The target was the cyclophilin TM1367-like domain-containing protein from Thermofilum.

Target sequence: MIARVGKISRLDYARVARIALEAEWGEVEVEIPERVLREAGLALSEGDSVNVEVAKEAGSLDEWDVVMGGEVYLKASNPFRVYASLGGLQLVLKSERDYERFQVGEKVYVKLRKTR

Starting minibinder sequence: GVRKVASPPPEELRKPYLLFSLIREIIEQELEEEERIEDLRQYMEKFLGIKNPTDEEIEEFFEKMKKIVKEKIKEGFEFGFDIIVDN

Modelled complex:
Amino acid sequence: MIARVGKISRLDYARVARIALEAEWGEVEVEIPERVLREAGLALSEGDSVNVEVAKEAGSLDEWDVVMGGEVYLKASNPFRVYASLGGLQLVLKSERDYERFQVGEKVYVKLRKTR
Amino acid sequence: GVRKVASPPPEELRKPYLLFSLIREIIEQELEEEERIEDLRQYMEKFLGIKNPTDEEIEEFFEKMKKIVKEKIKEGFEFGFDIIVDN
Repeated sequence: MIARVGKISRLDYARVARIALEAEWGEVEVEIPERVLREAGLALSEGDSVNVEVAKEAGSLDEWDVVMGGEVYLKASNPFRVYASLGGLQLVLKSERDYERFQVGEKVYVKLRKTR
Repeated sequence: GVRKVASPPPEELRKPYLLFSLIREIIEQELEEEERIEDLRQYMEKFLGIKNPTDEEIEEFFEKMKKIVKEKIKEGFEFGFDIIVDN
């Protein structure tokens, strides 16, 4: 699915980008090491489009530039949010759809591909 | 091309990484008091087995964890996950 890149901020102490991705179903915020973005050739700026998928399995890696896996550890409502840890990096799913889709303890994978 | 896959940490680091992520989120995203309390309550109940912690117990836990997380950040660290590099 196509998402628009929103706010990008930086965790300076870790050289990690925090990127908001605006998709039709809701927002996905993800922390990605700047090194990973560079090595994958995925240069993102606010306003860019990017393909994003949030899945329960890694699946085939051939179609994706970045795949990061982790664990859903917390869900909350008002507002709807799902927290997952990708080896210490944060993934936050901000949507009712993802809130209903995931349960604490499940594996989660965020997948990114440049639109070109 | 190069493909990157992050893997879950070793089992002994799993809970520390989950806690680290949550505390960092609260601090860095400046979560409001109600969100902070609810999120920490769920963590304490689910992962620490503390039933019905009071708001005071939750805040005391947060203050202790905040100190630990800030110290880890000050020491410098790298997030631990495996990156699979595909040829």

Nothing here was measured; all structures and effects on binding are computed predictions.

## Round 1: Y17R

Applied to the starting binder, Y17R was predicted to be neutral for binding. Tyr17, in the binder's first helix, had rested against target Gly87 and Gly88, whereas arginine only grazed target Ser85 and Gly87. Binder Phe79 and Phe81 also lost some packing, apparently at little cost. The starting binder remained the parent sequence.

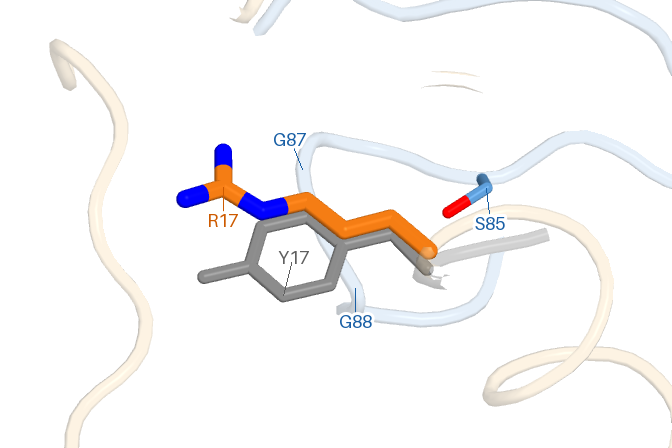
Y17R beside target Ser85, Gly87 and Gly88, with the old side chain in gray, the new one in orange and target residues in blue. Each close-up shows one of several predicted models, with close polar atoms joined by dashes; only those that persist from model to model count as bonds in the text.

## Round 2: E25N

E25N left predicted binding about unchanged and was not kept. In the binder's first helix, Glu25 had formed a salt bridge with target Arg18, hydrogen-bonded to Gln90 and leaned on Tyr83. Asparagine retained only the Tyr83 contact. Binder Glu28 took over the pairing with Arg18, which may have softened the loss.

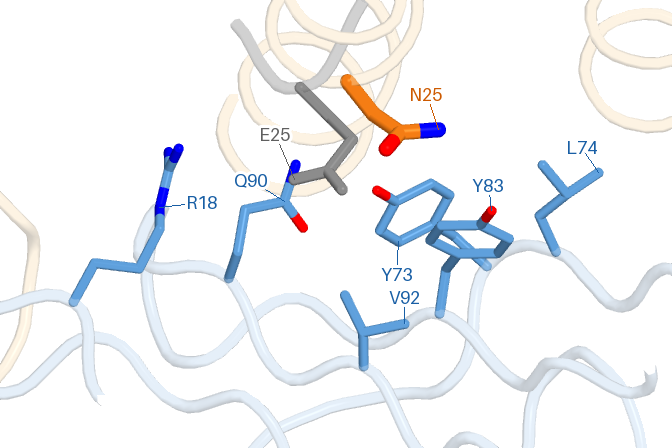
E25N near target Arg18, Tyr83 and Gln90.

## Round 3: R24Y

After R24Y, the binder was expected to bind far more loosely, and the parent sequence stood. Arg24, in the binder's first helix, had made a salt bridge with target Glu31 and hydrogen bonds to Tyr13 and the Gly88 backbone. The variant could not be placed reliably on the target. A rigid, uncharged ring probably could not replace arginine's reach and charge.

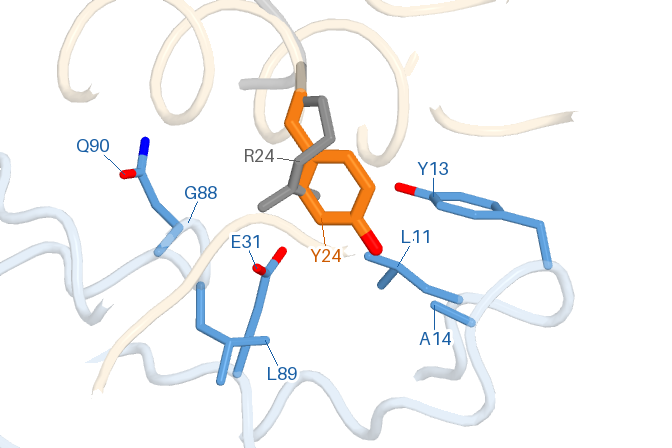
R24Y laid onto the earlier design's pose, near target Tyr13, Glu31 and Gly88.

## Round 4: D39V

The computed verdict on D39V was neutral for binding, so it was set aside. At this position in the binder's second helix, aspartate and valine both lay against target Leu74. A short hydrophobic side chain thus reached no new partner.

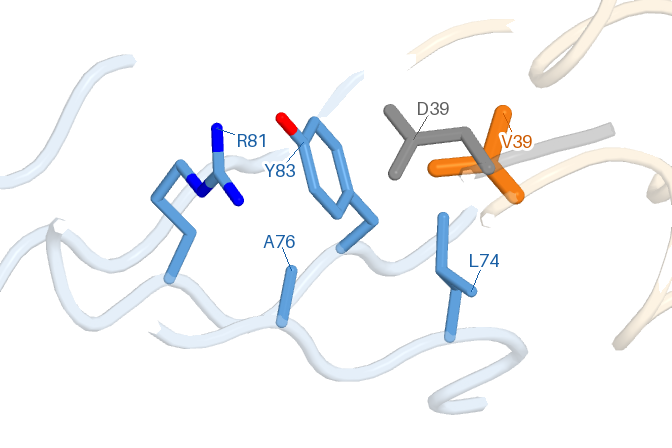
D39V near target Leu74, Arg81 and Tyr83.

## Round 5: S21H

In this binder, S21H was predicted to be highly detrimental to binding and was dropped. Ser21, in the binder's first helix, had nestled against target Tyr73 and Ser85, with hydrogen bonds to Ser85, the Gly88 backbone and, through its own backbone, Gln90. No trustworthy arrangement of the complex emerged with histidine, whose ring was probably too large for the site.

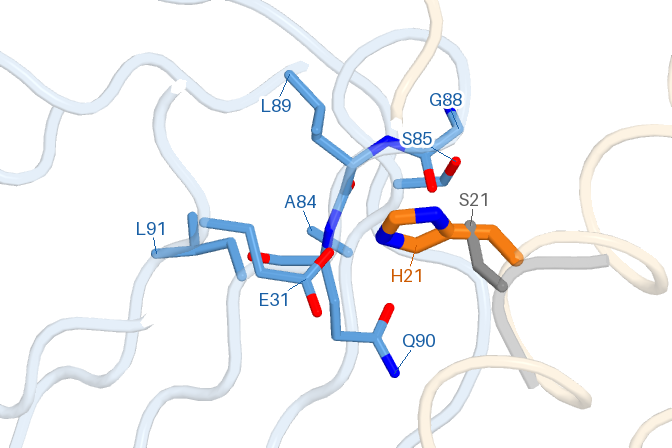
S21H superimposed on the earlier design's pose, near target Ser85, Gly88 and Gln90.

## Round 6: Y43F

Y43F strengthened predicted binding and entered the parent sequence. Tyr43, in the binder's second helix, had made no consistent contact with the target, but phenylalanine settled against target Tyr73. Removing the hydroxyl plausibly let the rings meet without the cost of burying a polar group.

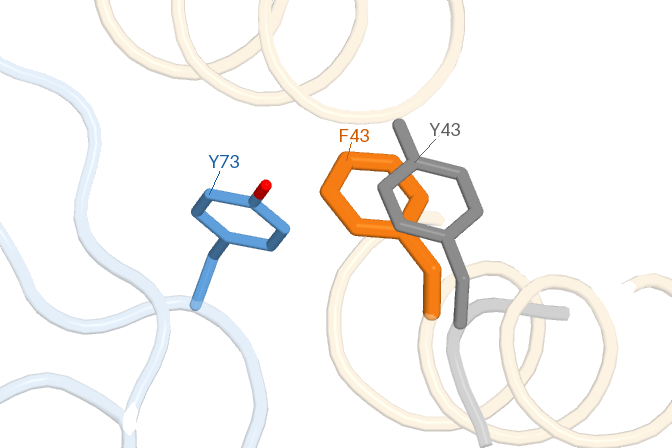
Y43F beside target Tyr73.

## Round 7: I84V

With I84V, the binder was expected to bind much as before, and the change was not retained. Ile84, in the binder's second strand, had lacked a stable target partner, while valine touched target Leu61 and Val67. The contacts did not explain why this added packing brought no benefit.

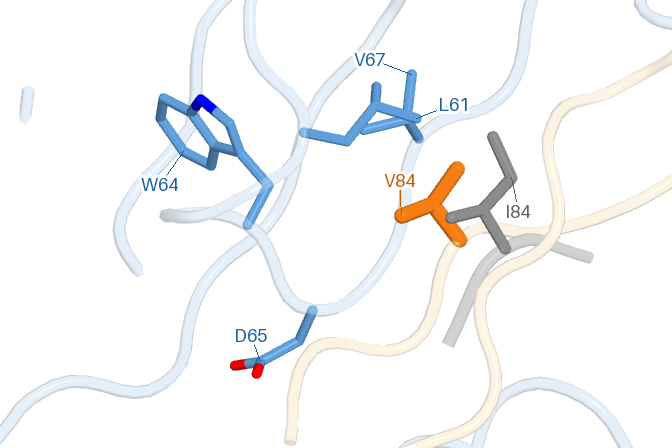
I84V near target Leu61 and Val67.

## Round 8: D86N

For D86N, the prediction was a more stable complex, and the change was carried forward. Asp86, near the end of the binder's second strand, had only brushed target Asp65. Asparagine packed against that residue, paired with it backbone to backbone and hydrogen-bonded to the backbone of target Trp64.

Nearby, binder Ile84 gained a backbone hydrogen bond with target Val67, and binder Ile83 met target Pro33. Removing a negative charge beside an acidic stretch of the target probably let the strands draw together.

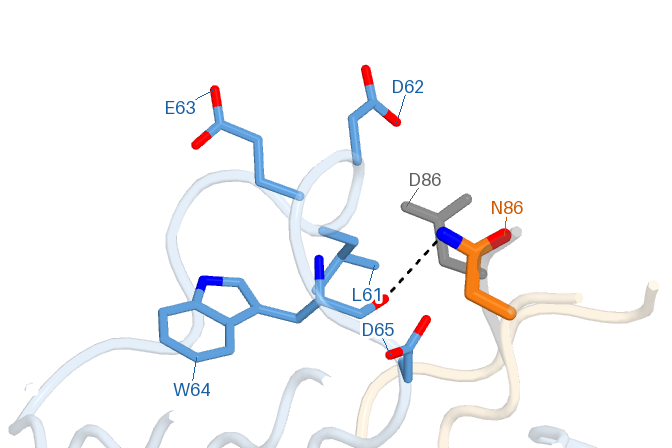
D86N alongside target Asp62, Trp64 and Asp65.

## Round 9: F81G

Applied next, F81G was predicted to be beneficial for binding and joined the parent sequence. Phe81, in a binder loop, had touched target Pro33 and Leu89 at the start but by now had no lasting contact. Glycine lightly skimmed target Gly69, Leu86 and Gly87, while binder Ile83 left Pro33. These contacts did not account for the gain, though a more flexible loop may have helped the adjoining strand settle.

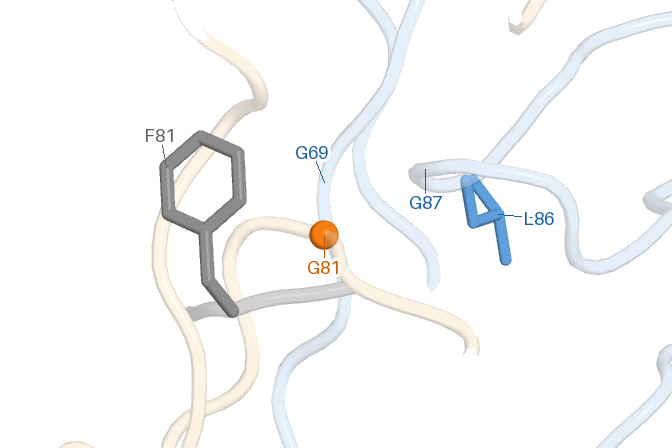
F81G near target Gly69, Leu86 and Gly87, with the old binder laid onto the new pose.

## Round 10: D39M

D39M tightened modelled binding and was kept. Methionine preserved aspartate's contact with target Leu74 and also reached Tyr83, although binder Glu25 lost its hydrogen bond to target Gln90. Since valine had been neutral here in an earlier parent sequence, the benefit probably required length as well as hydrophobic character.

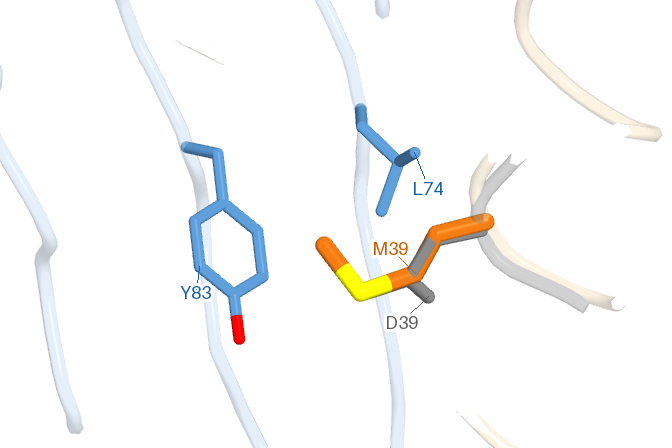
D39M beside target Leu74 and Tyr83.

## Round 11: R14N

After R14N, the binder was predicted to hold the target much more loosely, so arginine stayed. Arg14, in the binder's first helix, had lain along target Glu71 and formed a salt bridge with it. Asparagine offered only a hydrogen bond to that glutamate, suggesting that a short, neutral amide was a poor substitute for a long, charged side chain.

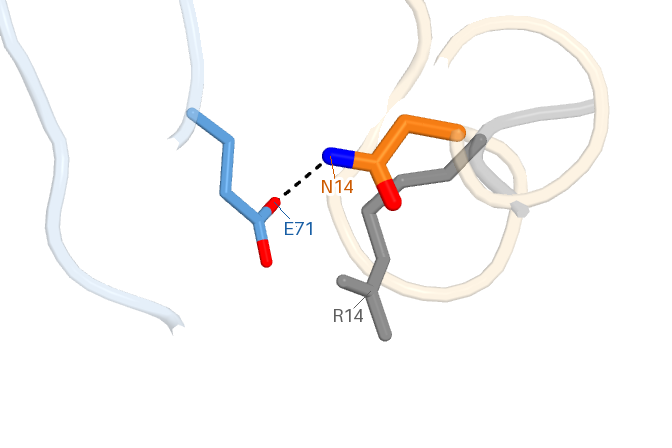
R14N beside target Glu71.

## Round 12: S21Y

The computed verdict on S21Y was strongly destabilizing for binding, and it was discarded. Tyrosine touched target Ser85 and Gly88 and kept the backbone bond to Gln90, but lost serine's other hydrogen bonds and its packing with target Tyr73. Binder Tyr17 and Leu18 lost contacts too, and new packing by binder Leu22 and Glu35 did not compensate. As with histidine, a bulky ring seemed to disturb a close fit.

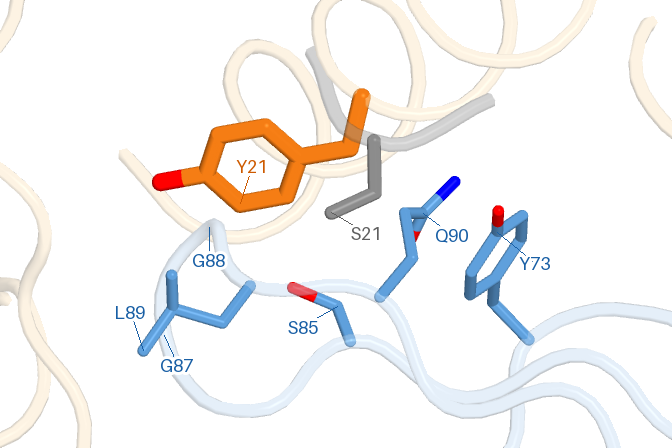
S21Y among target Tyr73, Ser85, Gly88 and Gln90.

## Round 13: E25A

In this parent sequence, E25A was predicted to be detrimental to binding and was not adopted. Alanine still touched target Tyr83 but gave up glutamate's salt bridge with Arg18 and packing with Gln90. Binder Glu28 again paired with Arg18, while binder Gln29 lost contact with it.

Asparagine had lost the same salt bridge without penalty, so charge alone did not explain the result. Alanine's smaller, nonpolar side chain or the altered parent sequence may have made the difference.

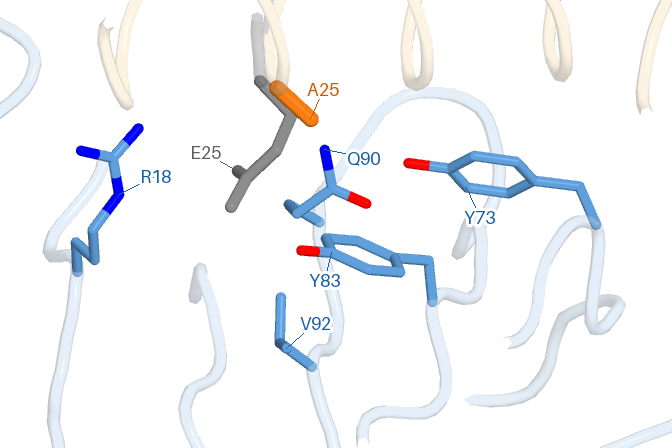
E25A near target Arg18, Tyr83 and Gln90.

## Round 14: E28F

E28F left modelled binding essentially unchanged, and the parent sequence stood. Glu28, in the binder's first helix, had hydrogen-bonded to target Tyr13 while sitting near the like charge of target Glu31. Phenylalanine packed against Tyr13 instead. That packing and the relief of repulsion may have balanced the lost hydrogen bond.

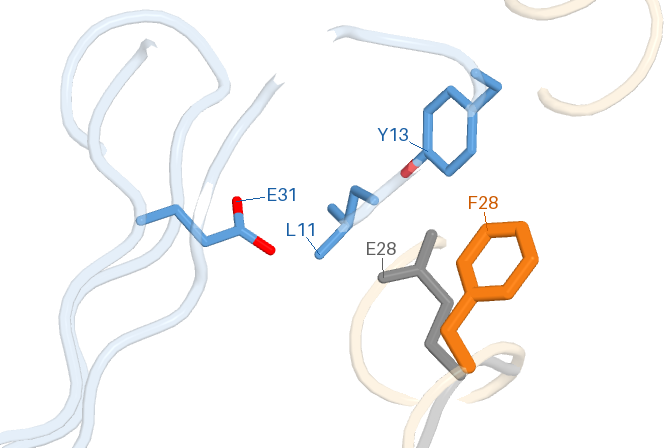
E28F near target Leu11, Tyr13 and Glu31.

## Round 15: Q42D

After Q42D, the binder was expected to bind about as before, and the change was left out. Gln42, in the binder's second helix, had made only glancing contact with target Leu74 and Lys75, and aspartate was similarly marginal at Tyr73 and Leu74. Binder Lys46 lost its packing with target Val104, apparently without much consequence.

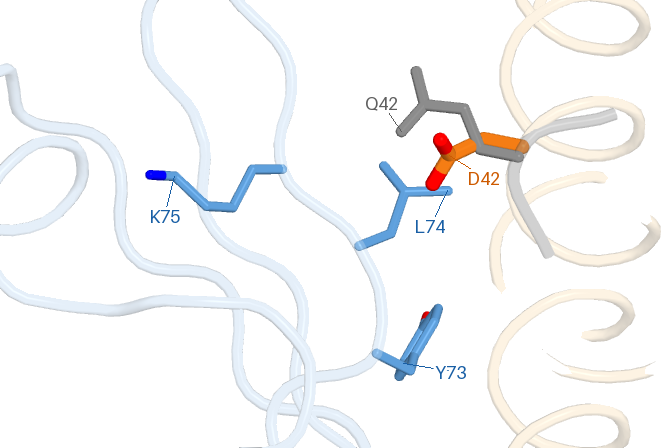
Q42D near target Tyr73, Leu74 and Lys75.

## Round 16: V85R

For V85R, the prediction was a less stable complex, so valine remained. Val85, in the binder's second strand, had rested on Glu39 and Ala40 of a target helix. Arginine found no steady partner, despite carrying the opposite charge to Glu39.

Binder Arg3 also lost its salt bridge to Glu39, and binder Asp82 its backbone bond to target Gly69, while binder Val5 and Ala6 gained contacts. The long side chain may have shifted how the strands met the target.

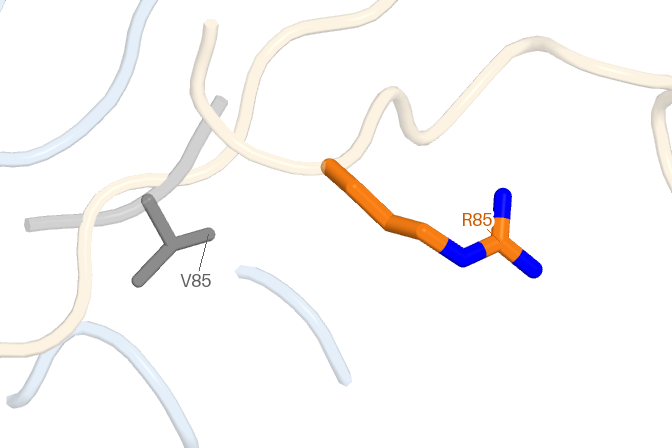
V85R with the old binder laid onto the new pose and no target residue near enough to be drawn.

## Round 17: R24Q

Applied to this binder, R24Q was predicted to be severely detrimental to binding and was rejected. Glutamine lay against target Tyr13 but reproduced neither arginine's salt bridge with Glu31 nor its hydrogen bonds to Tyr13 and Gly88. Binder Glu28 also lost its bond to Tyr13. Together with R24Y, this suggested that a polar side chain without arginine's charge and reach was not enough.

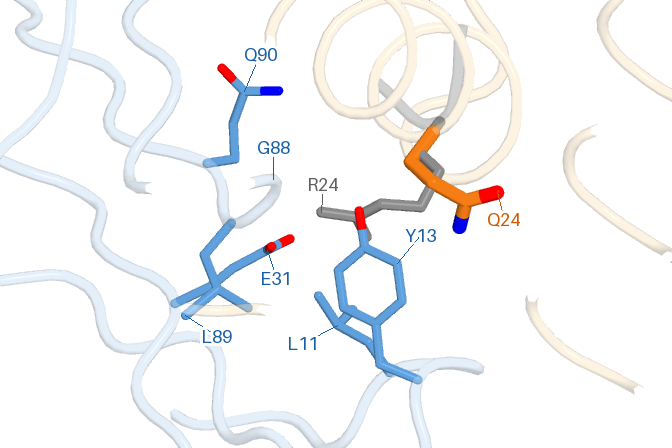
R24Q near target Tyr13, Glu31 and Gly88.

## What the predictions favored

The best design carried Y43F+D86N+F81G+D39M. It ranked far above the start in predicted binding, and its interface was modelled with confidence.

Final sequence: GVRKVASPPPEELRKPYLLFSLIREIIEQELEEEERIEMLRQFMEKFLGIKNPTDEEIEEFFEKMKKIVKEKIKEGFEFGGDIIVNN

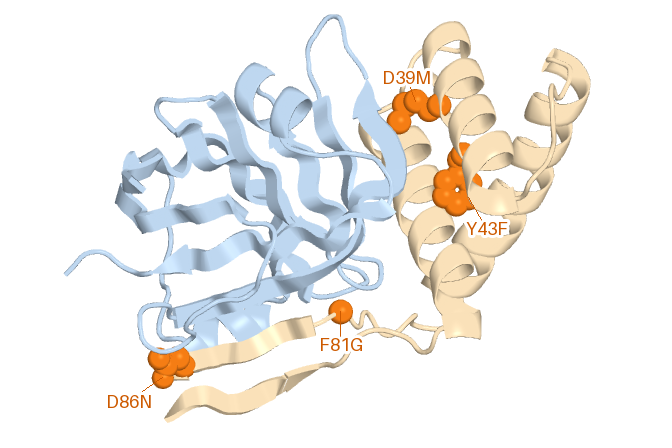
The whole final complex, with the target in pale blue, the binder in pale orange and the side chains that differ from the start as orange spheres.

The predictions placed the most sensitive positions in the binder's first helix. They favored arginine at 14 for target Glu71, arginine at 24 for target Glu31, Tyr13 and Gly88, and a small, hydrogen-bonding serine at 21 beside target Ser85. At binder position 25, glutamate was preferred to alanine, and asparagine was tolerated in the starting binder.

In the second helix, they favored hydrophobic side chains: a long methionine at 39 for target Leu74 and Tyr83, and phenylalanine at 43 for target Tyr73. Toward the binder's end, they favored glycine at 81, leading into a strand that paired with the target backbone at Gly69, Val67 and Asp65, with a compact valine at 85 and a neutral asparagine at 86.

Binder positions 17, 28, 42 and 84 tolerated the change tried at each. The predictions argued against rings at 21, uncharged replacements for Arg14 or Arg24, alanine at 25, arginine at 85, and a negative charge at 86 beside the target's Asp65.